# Designing a minibinder against NADH-quinone reductase subunit F

The target was subunit F of the Na(+)-translocating NADH-quinone reductase from Flavobacterium, represented by a sequence that may cover only one domain.

Target sequence: MGTSKRFNETVNKLYKAFHENNLKPLSFQHCAVGTILDHKTYWKEFSDANGSLQLNYVGVVHQRLERKFNGYSPLELLEIEKTFLQGCGYQLPLHHTTFSSKKVGKKVLFNGLEAVIVLLCKFDNIPNVMNCSALFDYDGKQFHSTQTKYQDLVGV

Starting sequence of the 68-residue minibinder: GPVTEEDYRIYYSAVRMMRRRSSGRLARRLRRALRRMRRAWRRGDGERAYRISARALFLYDEVLDAND

Predicted complex (target, then binder):
Amino acid sequence: MGTSKRFNETVNKLYKAFHENNLKPLSFQHCAVGTILDHKTYWKEFSDANGSLQLNYVGVVHQRLERKFNGYSPLELLEIEKTFLQGCGYQLPLHHTTFSSKKVGKKVLFNGLEAVIVLLCKFDNIPNVMNCSALFDYDGKQFHSTQTKYQDLVGV
Amino acid sequence: GPVTEEDYRIYYSAVRMMRRRSSGRLARRLRRALRRMRRAWRRGDGERAYRISARALFLYDEVLDAND
Repeated sequence: MGTSKRFNETVNKLYKAFHENNLKPLSFQHCAVGTILDHKTYWKEFSDANGSLQLNYVGVVHQRLERKFNGYSPLELLEIEKTFLQGCGYQLPLHHTTFSSKKVGKKVLFNGLEAVIVLLCKFDNIPNVMNCSALFDYDGKQFHSTQTKYQDLVGV
Repeated sequence: GPVTEEDYRIYYSAVRMMRRRSSGRLARRLRRALRRMRRAWRRGDGERAYRISARALFLYDEVLDAND
């Protein structure tokens, strides 16, 4: 029982963005979904606001047409983005004041990525035996829970 | 199942959004698509209105891909 093409390609894109400091939770083009979509404008076209709880009309029609974008439906993309933001500690839907946020640390981004990997495994019926620290070459446990808990909750 | 009035309103609204985001020949083609969708719906042909919206979406995506 192996991984899927869409899963492998997505993990590779998120890995690259994470390590190149190009993964930005509040950006349409550089959030989790924007990264999966190769920084194209599609995510902005399906959602009127980052962190939205629903697709806009264009997104709904794409979903009804059973369109896939790099292997994911618009609703799957919506759930990926929601999961990433919640894993980073954001409350949804986002308030417009959230967008004046502090720099987001790697630990916070890693927490978001862990949540996304769990979701992607569910989408593809992949056994959840993934070591996310190994997948992303990042020791999520190095930042002790006391300090990490306080500092990784970027002010939202 | 058959295209409902709610379905039609969703399809129409999506094409209108695409038209508002467009200019030139694409905007003119999307405006024509909207007129054809309205005509089909008024005649009771919801499936035709749906097919017109699908073609408009594919055209819009093609232009969007070319600009990315």

The site on the target included a mostly polar helical patch (Thr41, Tyr42, Lys44 and Glu45) and a more hydrophobic one (Tyr57, Val58, Val60, Val61, His62, Arg64 and Leu65). Loops contributed Lys40, Asp48, Asn56 and Arg67.

All structures and all effects of sequence changes were predicted by computer, not measured. Each candidate was made from the best design so far, called the parent, and compared with it.

## The binder's first and third helices

Candidate 1 changed Arg21 to Lys in the binder's first helix and Phe58 to Leu in its third. The starting design could not be placed reliably on the target, so neither old residue had known partners. The candidate was expected to be a weaker binder. Its own placement was also uncertain, and the effects of the two changes could not be separated.

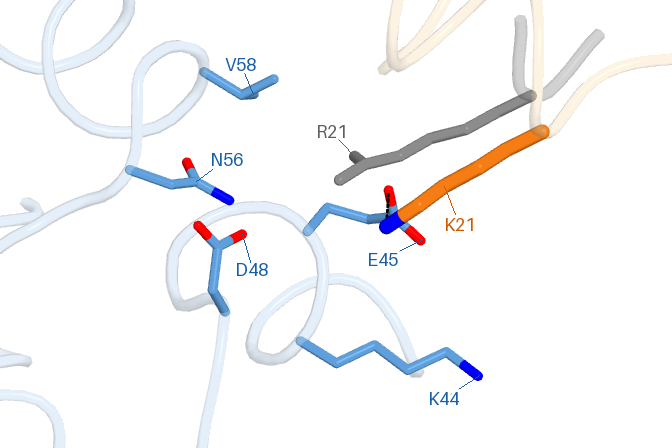
Arg21 to Lys, with the old side chain in gray, the new one in orange and target residues, including Glu45 and Asp48, in blue. These views use one predicted model apiece and draw its polar contacts as dashes; a bond that most other predictions lack is treated as absent in the text.

Candidate 2 changed Asp61 to Asn in the third helix. It was expected to bind more weakly than the parent. No dependable contacts emerged, but since asparagine is similar in size to aspartate and uncharged, the negative charge may have mattered.

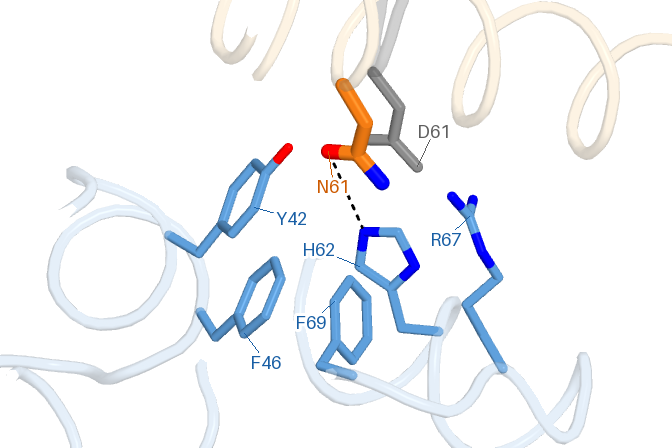
Asp61 to Asn, shown with target Tyr42, His62 and Arg67.

Candidate 3 combined Leu57 to Ala with Asp61 to Lys, both in the third helix. The prediction was for a weaker binder, again without a settled position on the target. Either shortening a hydrophobic side chain or reversing a charge could have been responsible.

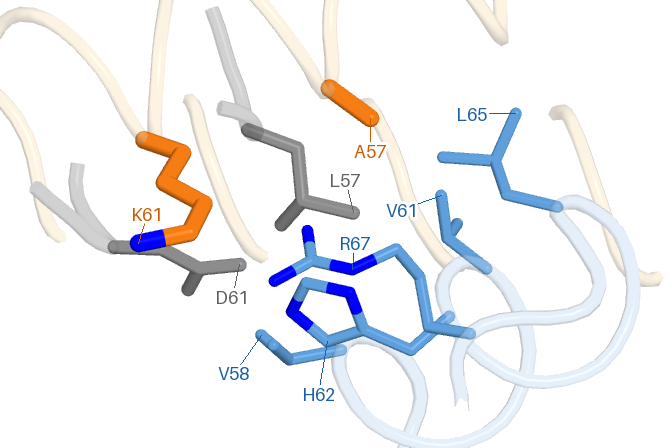
Leu57 to Ala and Asp61 to Lys, with target Val61, His62, Leu65 and Arg67.

Candidate 4 carried Leu57 to Ser alone. It too was expected to be a weaker binder. Although its contacts were unresolved, the result suggested that position 57 preferred a sizeable hydrophobic side chain, which neither serine nor alanine supplied.

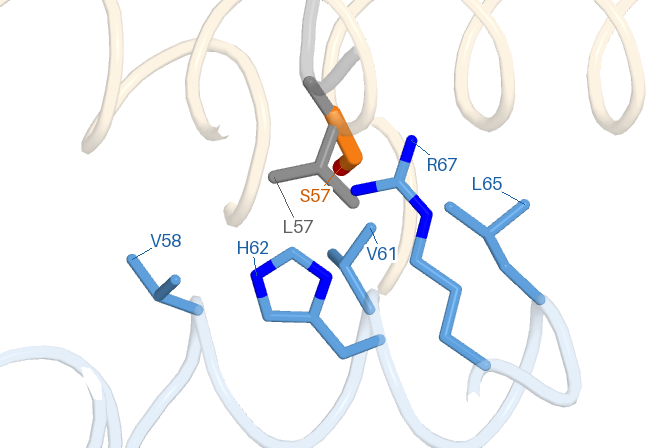
Leu57 to Ser, with target Val61, His62 and Leu65.

In candidate 5, the change was Asp61 to Glu, which lengthened the side chain by one carbon. This design was expected to bind about as well as the parent, which was retained. The complex remained uncertain, but comparison with asparagine and lysine suggested that charge mattered more here than exact length.

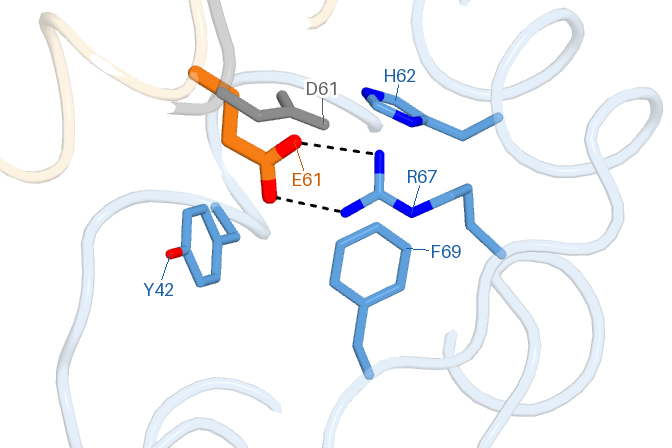
Asp61 to Glu, with target Tyr42, His62 and Arg67.

Candidate 6 changed Tyr11 to Glu in the first helix. A weaker binder was expected, so the starting design remained the parent. There were no trustworthy contacts to show whether the cost lay in losing the aromatic ring or in adding a charge.

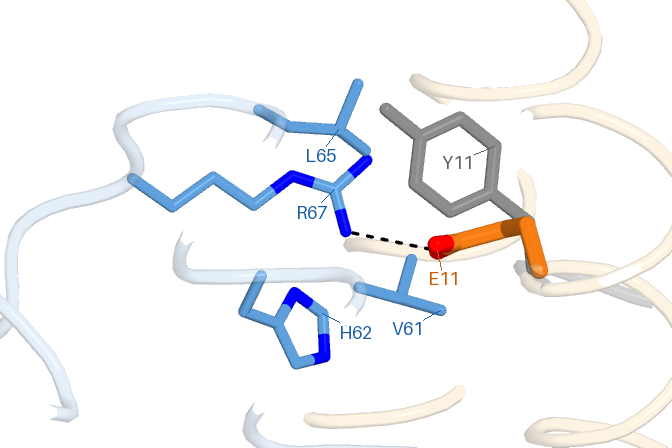
Tyr11 to Glu, with the parent laid onto the candidate's pose beside target Val61, His62, Leu65 and Arg67.

## Around target Tyr57, Thr41 and Glu45

Candidate 7 paired Ser13 to Gln in the first helix with Asp68 to Gln at the binder's C terminus, neither old residue having an assignable partner. It was expected to be a stronger binder and became the parent, carrying both changes forward.

The binder now had a defined position. Its Gln13 lay against target Tyr57, while Gln68 rested on target Lys40 and formed hydrogen bonds with Thr41, including its backbone. Glutamine's length and its ability to both donate and accept hydrogen bonds may have helped at either position, but neither change was tested alone.

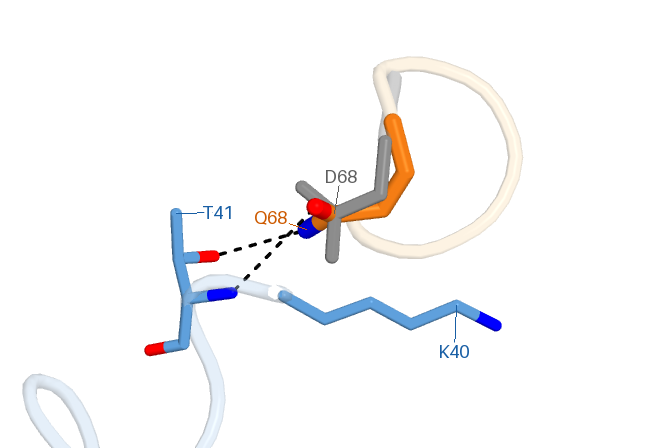
Asp68 to Gln, with target Lys40 and Thr41.

Candidate 8 changed Asp7 to Met and Ala14 to Leu in the first helix. In the parent, Asp7 formed a salt bridge with target Arg64, and Ala14 nestled against target Tyr57, Val58 and Val61. The candidate was expected to be a far weaker binder and could no longer be positioned with confidence. Loss of the charge pair and crowding at position 14 were both plausible causes.

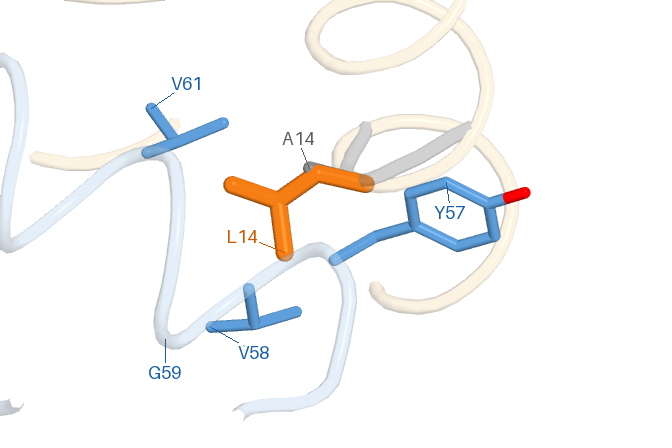
Ala14 to Leu, with the candidate laid onto the parent's pose beside target Tyr57, Val58 and Val61.

Candidate 9 changed Arg21 to Ala and, in the third helix, Leu64 to His. Arg21 had lain against target Glu45 and formed salt bridges with it and Asp48, while Leu64 had touched target Tyr42 and Glu45. Binding was expected to be weaker, and the arrangement of the complex was unclear. Both changes altered side chains facing the same patch, so either could have disturbed it.

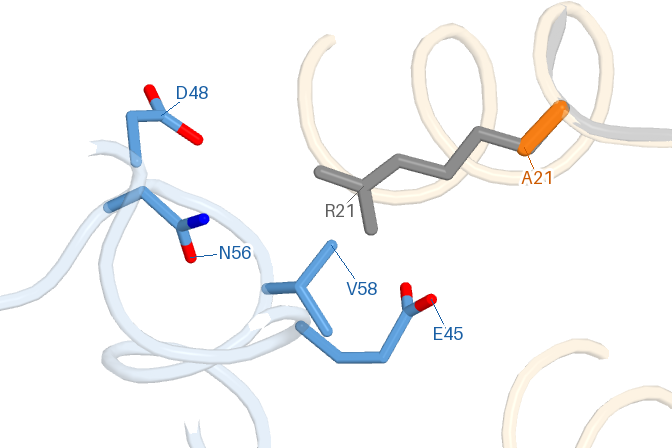
Arg21 to Ala, with the candidate laid onto the parent's pose beside target Glu45 and Asp48.

Candidate 10 combined Tyr11 to Phe, at a residue touching target Val61, with Arg21 to Ser, at the partner of target Glu45 and Asp48. It was expected to be a weaker binder and gave no reliable contacts. Every replacement of Arg21, even by positively charged lysine, had now accompanied a decline. This hinted that arginine's reach and guanidinium group mattered, although a second change was always present.

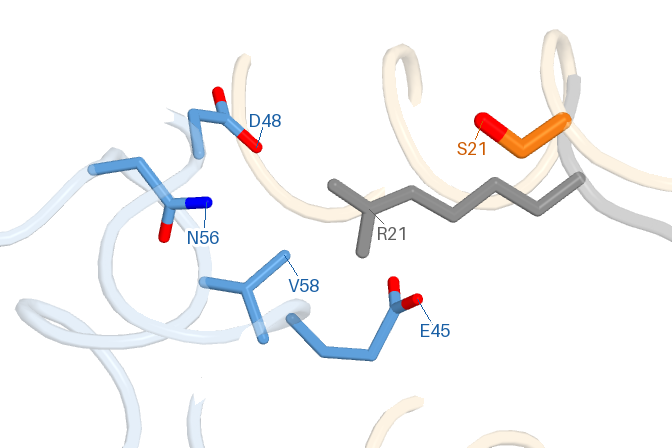
Arg21 to Ser, with target Glu45, Asp48, Asn56 and Val58.

Candidate 11 isolated Ala14 to Leu, where the parent's methyl group met target Tyr57, Val58 and Val61. A far weaker binder was expected, with no well-defined placement. Leucine probably did not fit where the helices approached so closely. This change was enough to account for candidate 8, leaving the effect of Asp7 to Met unknown.

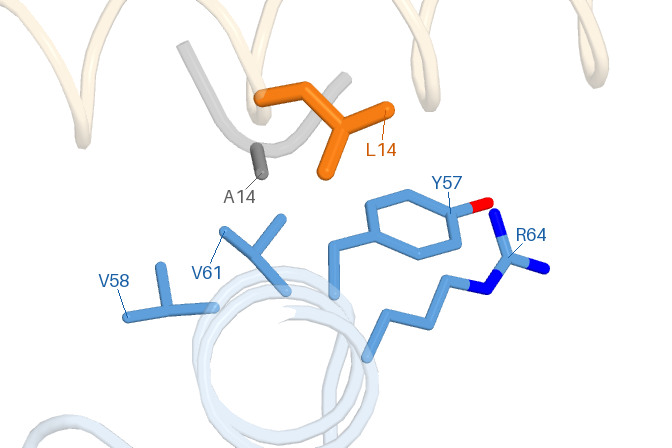
Ala14 to Leu, with target Tyr57, Val58, Val61 and Arg64.

## The hydrophobic patch and its charged borders

Candidate 12 changed Phe58 to Asp in the third helix, where the phenylalanine had made no consistent contact with the target. It was expected to be a far stronger binder and became the parent.

Asp58 formed a salt bridge with target Arg67, while binder Asp61 lost its own bridge to that residue. Binder Met18 gained contact with target Val58, as Ala14 lost that contact and Ile10 parted from target Val60. The likely benefit was the exchange of an unused hydrophobic ring for a complementary charge, though the shifts elsewhere may also have contributed.

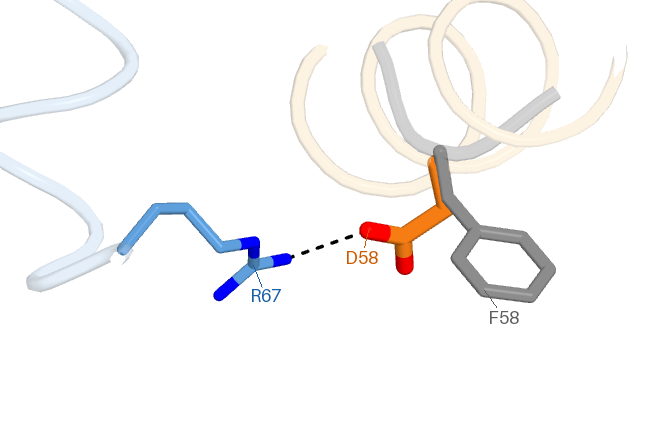
Phe58 to Asp, with target Arg67.

Candidate 13 changed Ile10 to Tyr in the first helix, where isoleucine lay against target Tyr57. It was expected to be a far weaker binder. Yet tyrosine reached target Tyr57, Val60 and Arg64, binder Ala14 regained target Val58, and binder Asp65 formed a salt bridge with target Lys40. These contacts did not explain the decline, and they showed that touching more of the target need not improve a design.

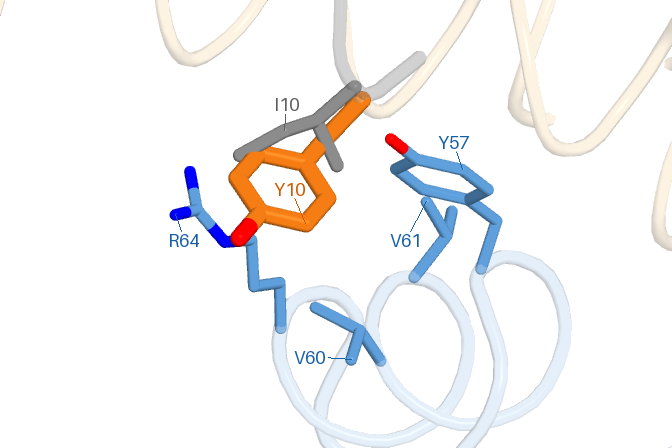
Ile10 to Tyr, with target Tyr57, Val60 and Arg64.

Candidate 14 paired Met18 to Trp in the first helix with Gln68 to Leu. Met18 had touched target Val58, and Gln68 had engaged target Lys40 and Thr41. Much weaker binding was expected, and the binder's position became uncertain. Tryptophan may have been too bulky, and a leucine side chain could not form hydrogen bonds with Thr41, but the share of each was unknown.

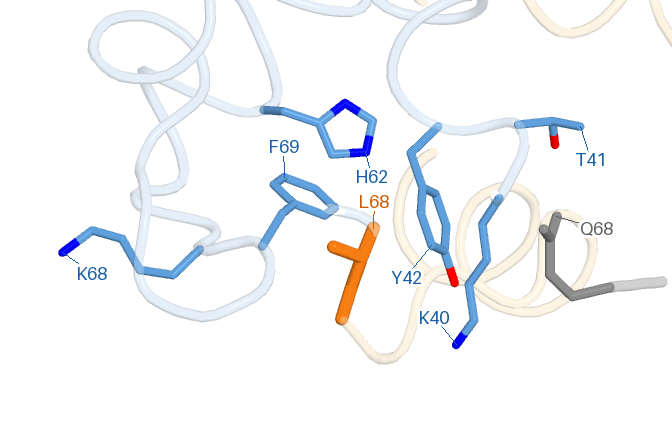
Gln68 to Leu, with the candidate laid onto the parent's pose beside target Lys40, Thr41 and Tyr42.

Candidate 15 changed Tyr60 to Phe in the third helix, where tyrosine both touched target Glu45 and formed a hydrogen bond with it. The result was expected to be a weaker binder. Phenylalanine kept the packing but lost the hydrogen bond, suggesting that the hydroxyl group was useful. A new salt bridge between binder Asp65 and target Lys40 apparently did not compensate.

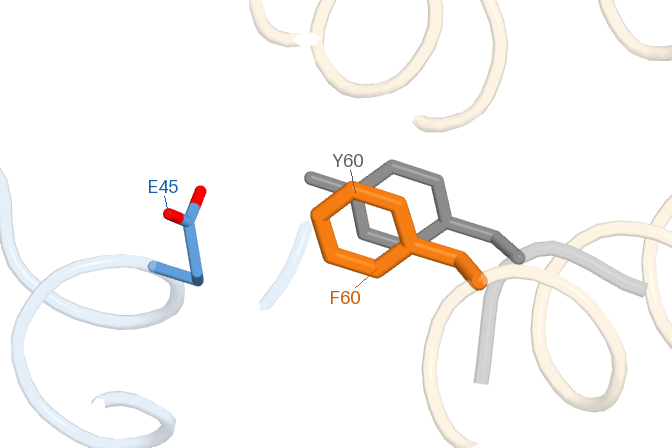
Tyr60 to Phe, with target Glu45.

Candidate 16 changed Ala14 to Phe and, in the third helix, Ala54 to Glu. Ala14 had contacted target Tyr57 and Val61, and Ala54 had contacted target Leu65. This design was expected to be a far weaker binder and had no dependable placement. Crowding at position 14 would agree with the leucine result, though a charge beside Leu65 could also have been costly.

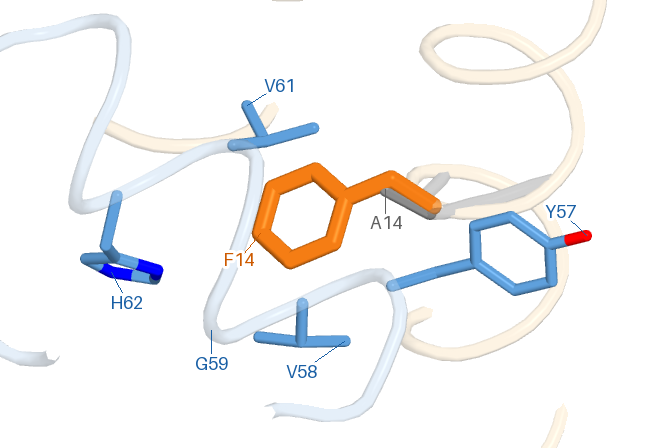
Ala14 to Phe, with the candidate laid onto the parent's pose beside target Tyr57, Val58 and Val61.

Candidate 17 changed Leu57 to Ile, where leucine sat against target Val61, His62 and Leu65. It was expected to be a stronger binder, and the change was kept. Isoleucine touched the same residues, while binder Ala54 lost contact with Leu65, so the contacts alone did not explain the gain. Unlike alanine or serine, isoleucine preserved the hydrophobic bulk, and its different branching may have fitted the surface better.

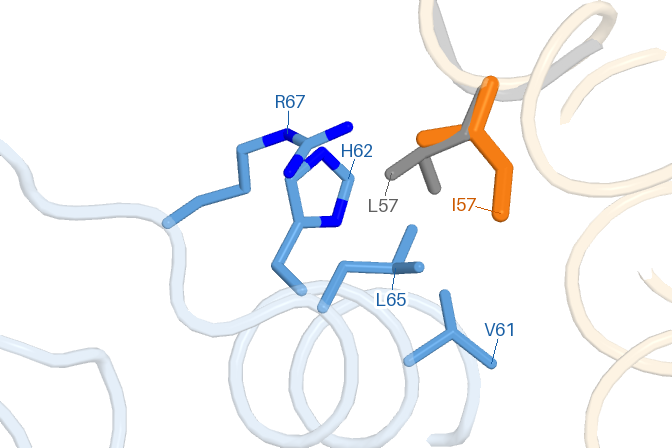
Leu57 to Ile, with target Val61, His62 and Leu65.

## The interface as a whole

Candidate 17 was the best design overall. It was expected to be a far stronger binder than the start, and its interface was predicted with confidence. It carried Ser13 to Gln, Leu57 to Ile, Phe58 to Asp and Asp68 to Gln.

Final sequence: GPVTEEDYRIYYQAVRMMRRRSSGRLARRLRRALRRMRRAWRRGDGERAYRISARAIDLYDEVLDANQ

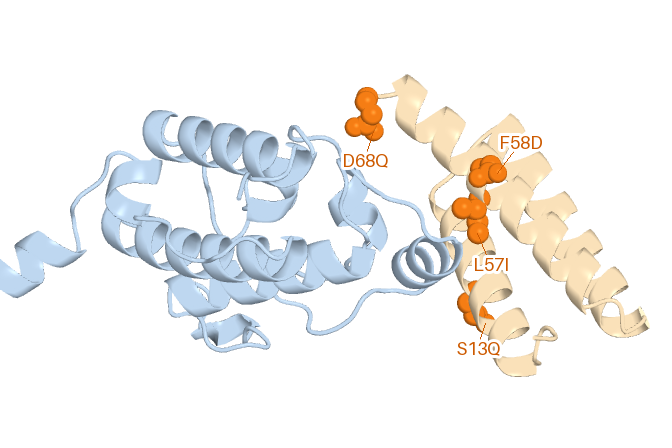
The final complex, with the target in pale blue, the binder in pale orange and side chains that differ from the start as orange spheres.

The predictions favored a close, largely hydrophobic fit along the target helix from Tyr57 to Leu65. On the binder, this meant a small alanine at position 14 and isoleucines at 10 and 57, with Tyr11, Gln13, Met17, Met18 and Tyr50 completing the surface.

Around that core, they favored complementary polar groups. The clearest evidence supported an aspartate at binder position 58 facing target Arg67, a tyrosine hydroxyl at 60 facing Glu45, and an acidic residue at 61, which formed a hydrogen bond with His62 in the final model. Less directly supported were binder Asp7 opposite target Arg64, Arg21 opposite Glu45, Leu64 and Asp65 against Tyr42, and Gln68 at Thr41.

The predictions argued against large side chains at binder position 14, tyrosine at 10, glutamate at 11, small residues at 57, and removal of the hydroxyl at 60 or the negative charge at 61.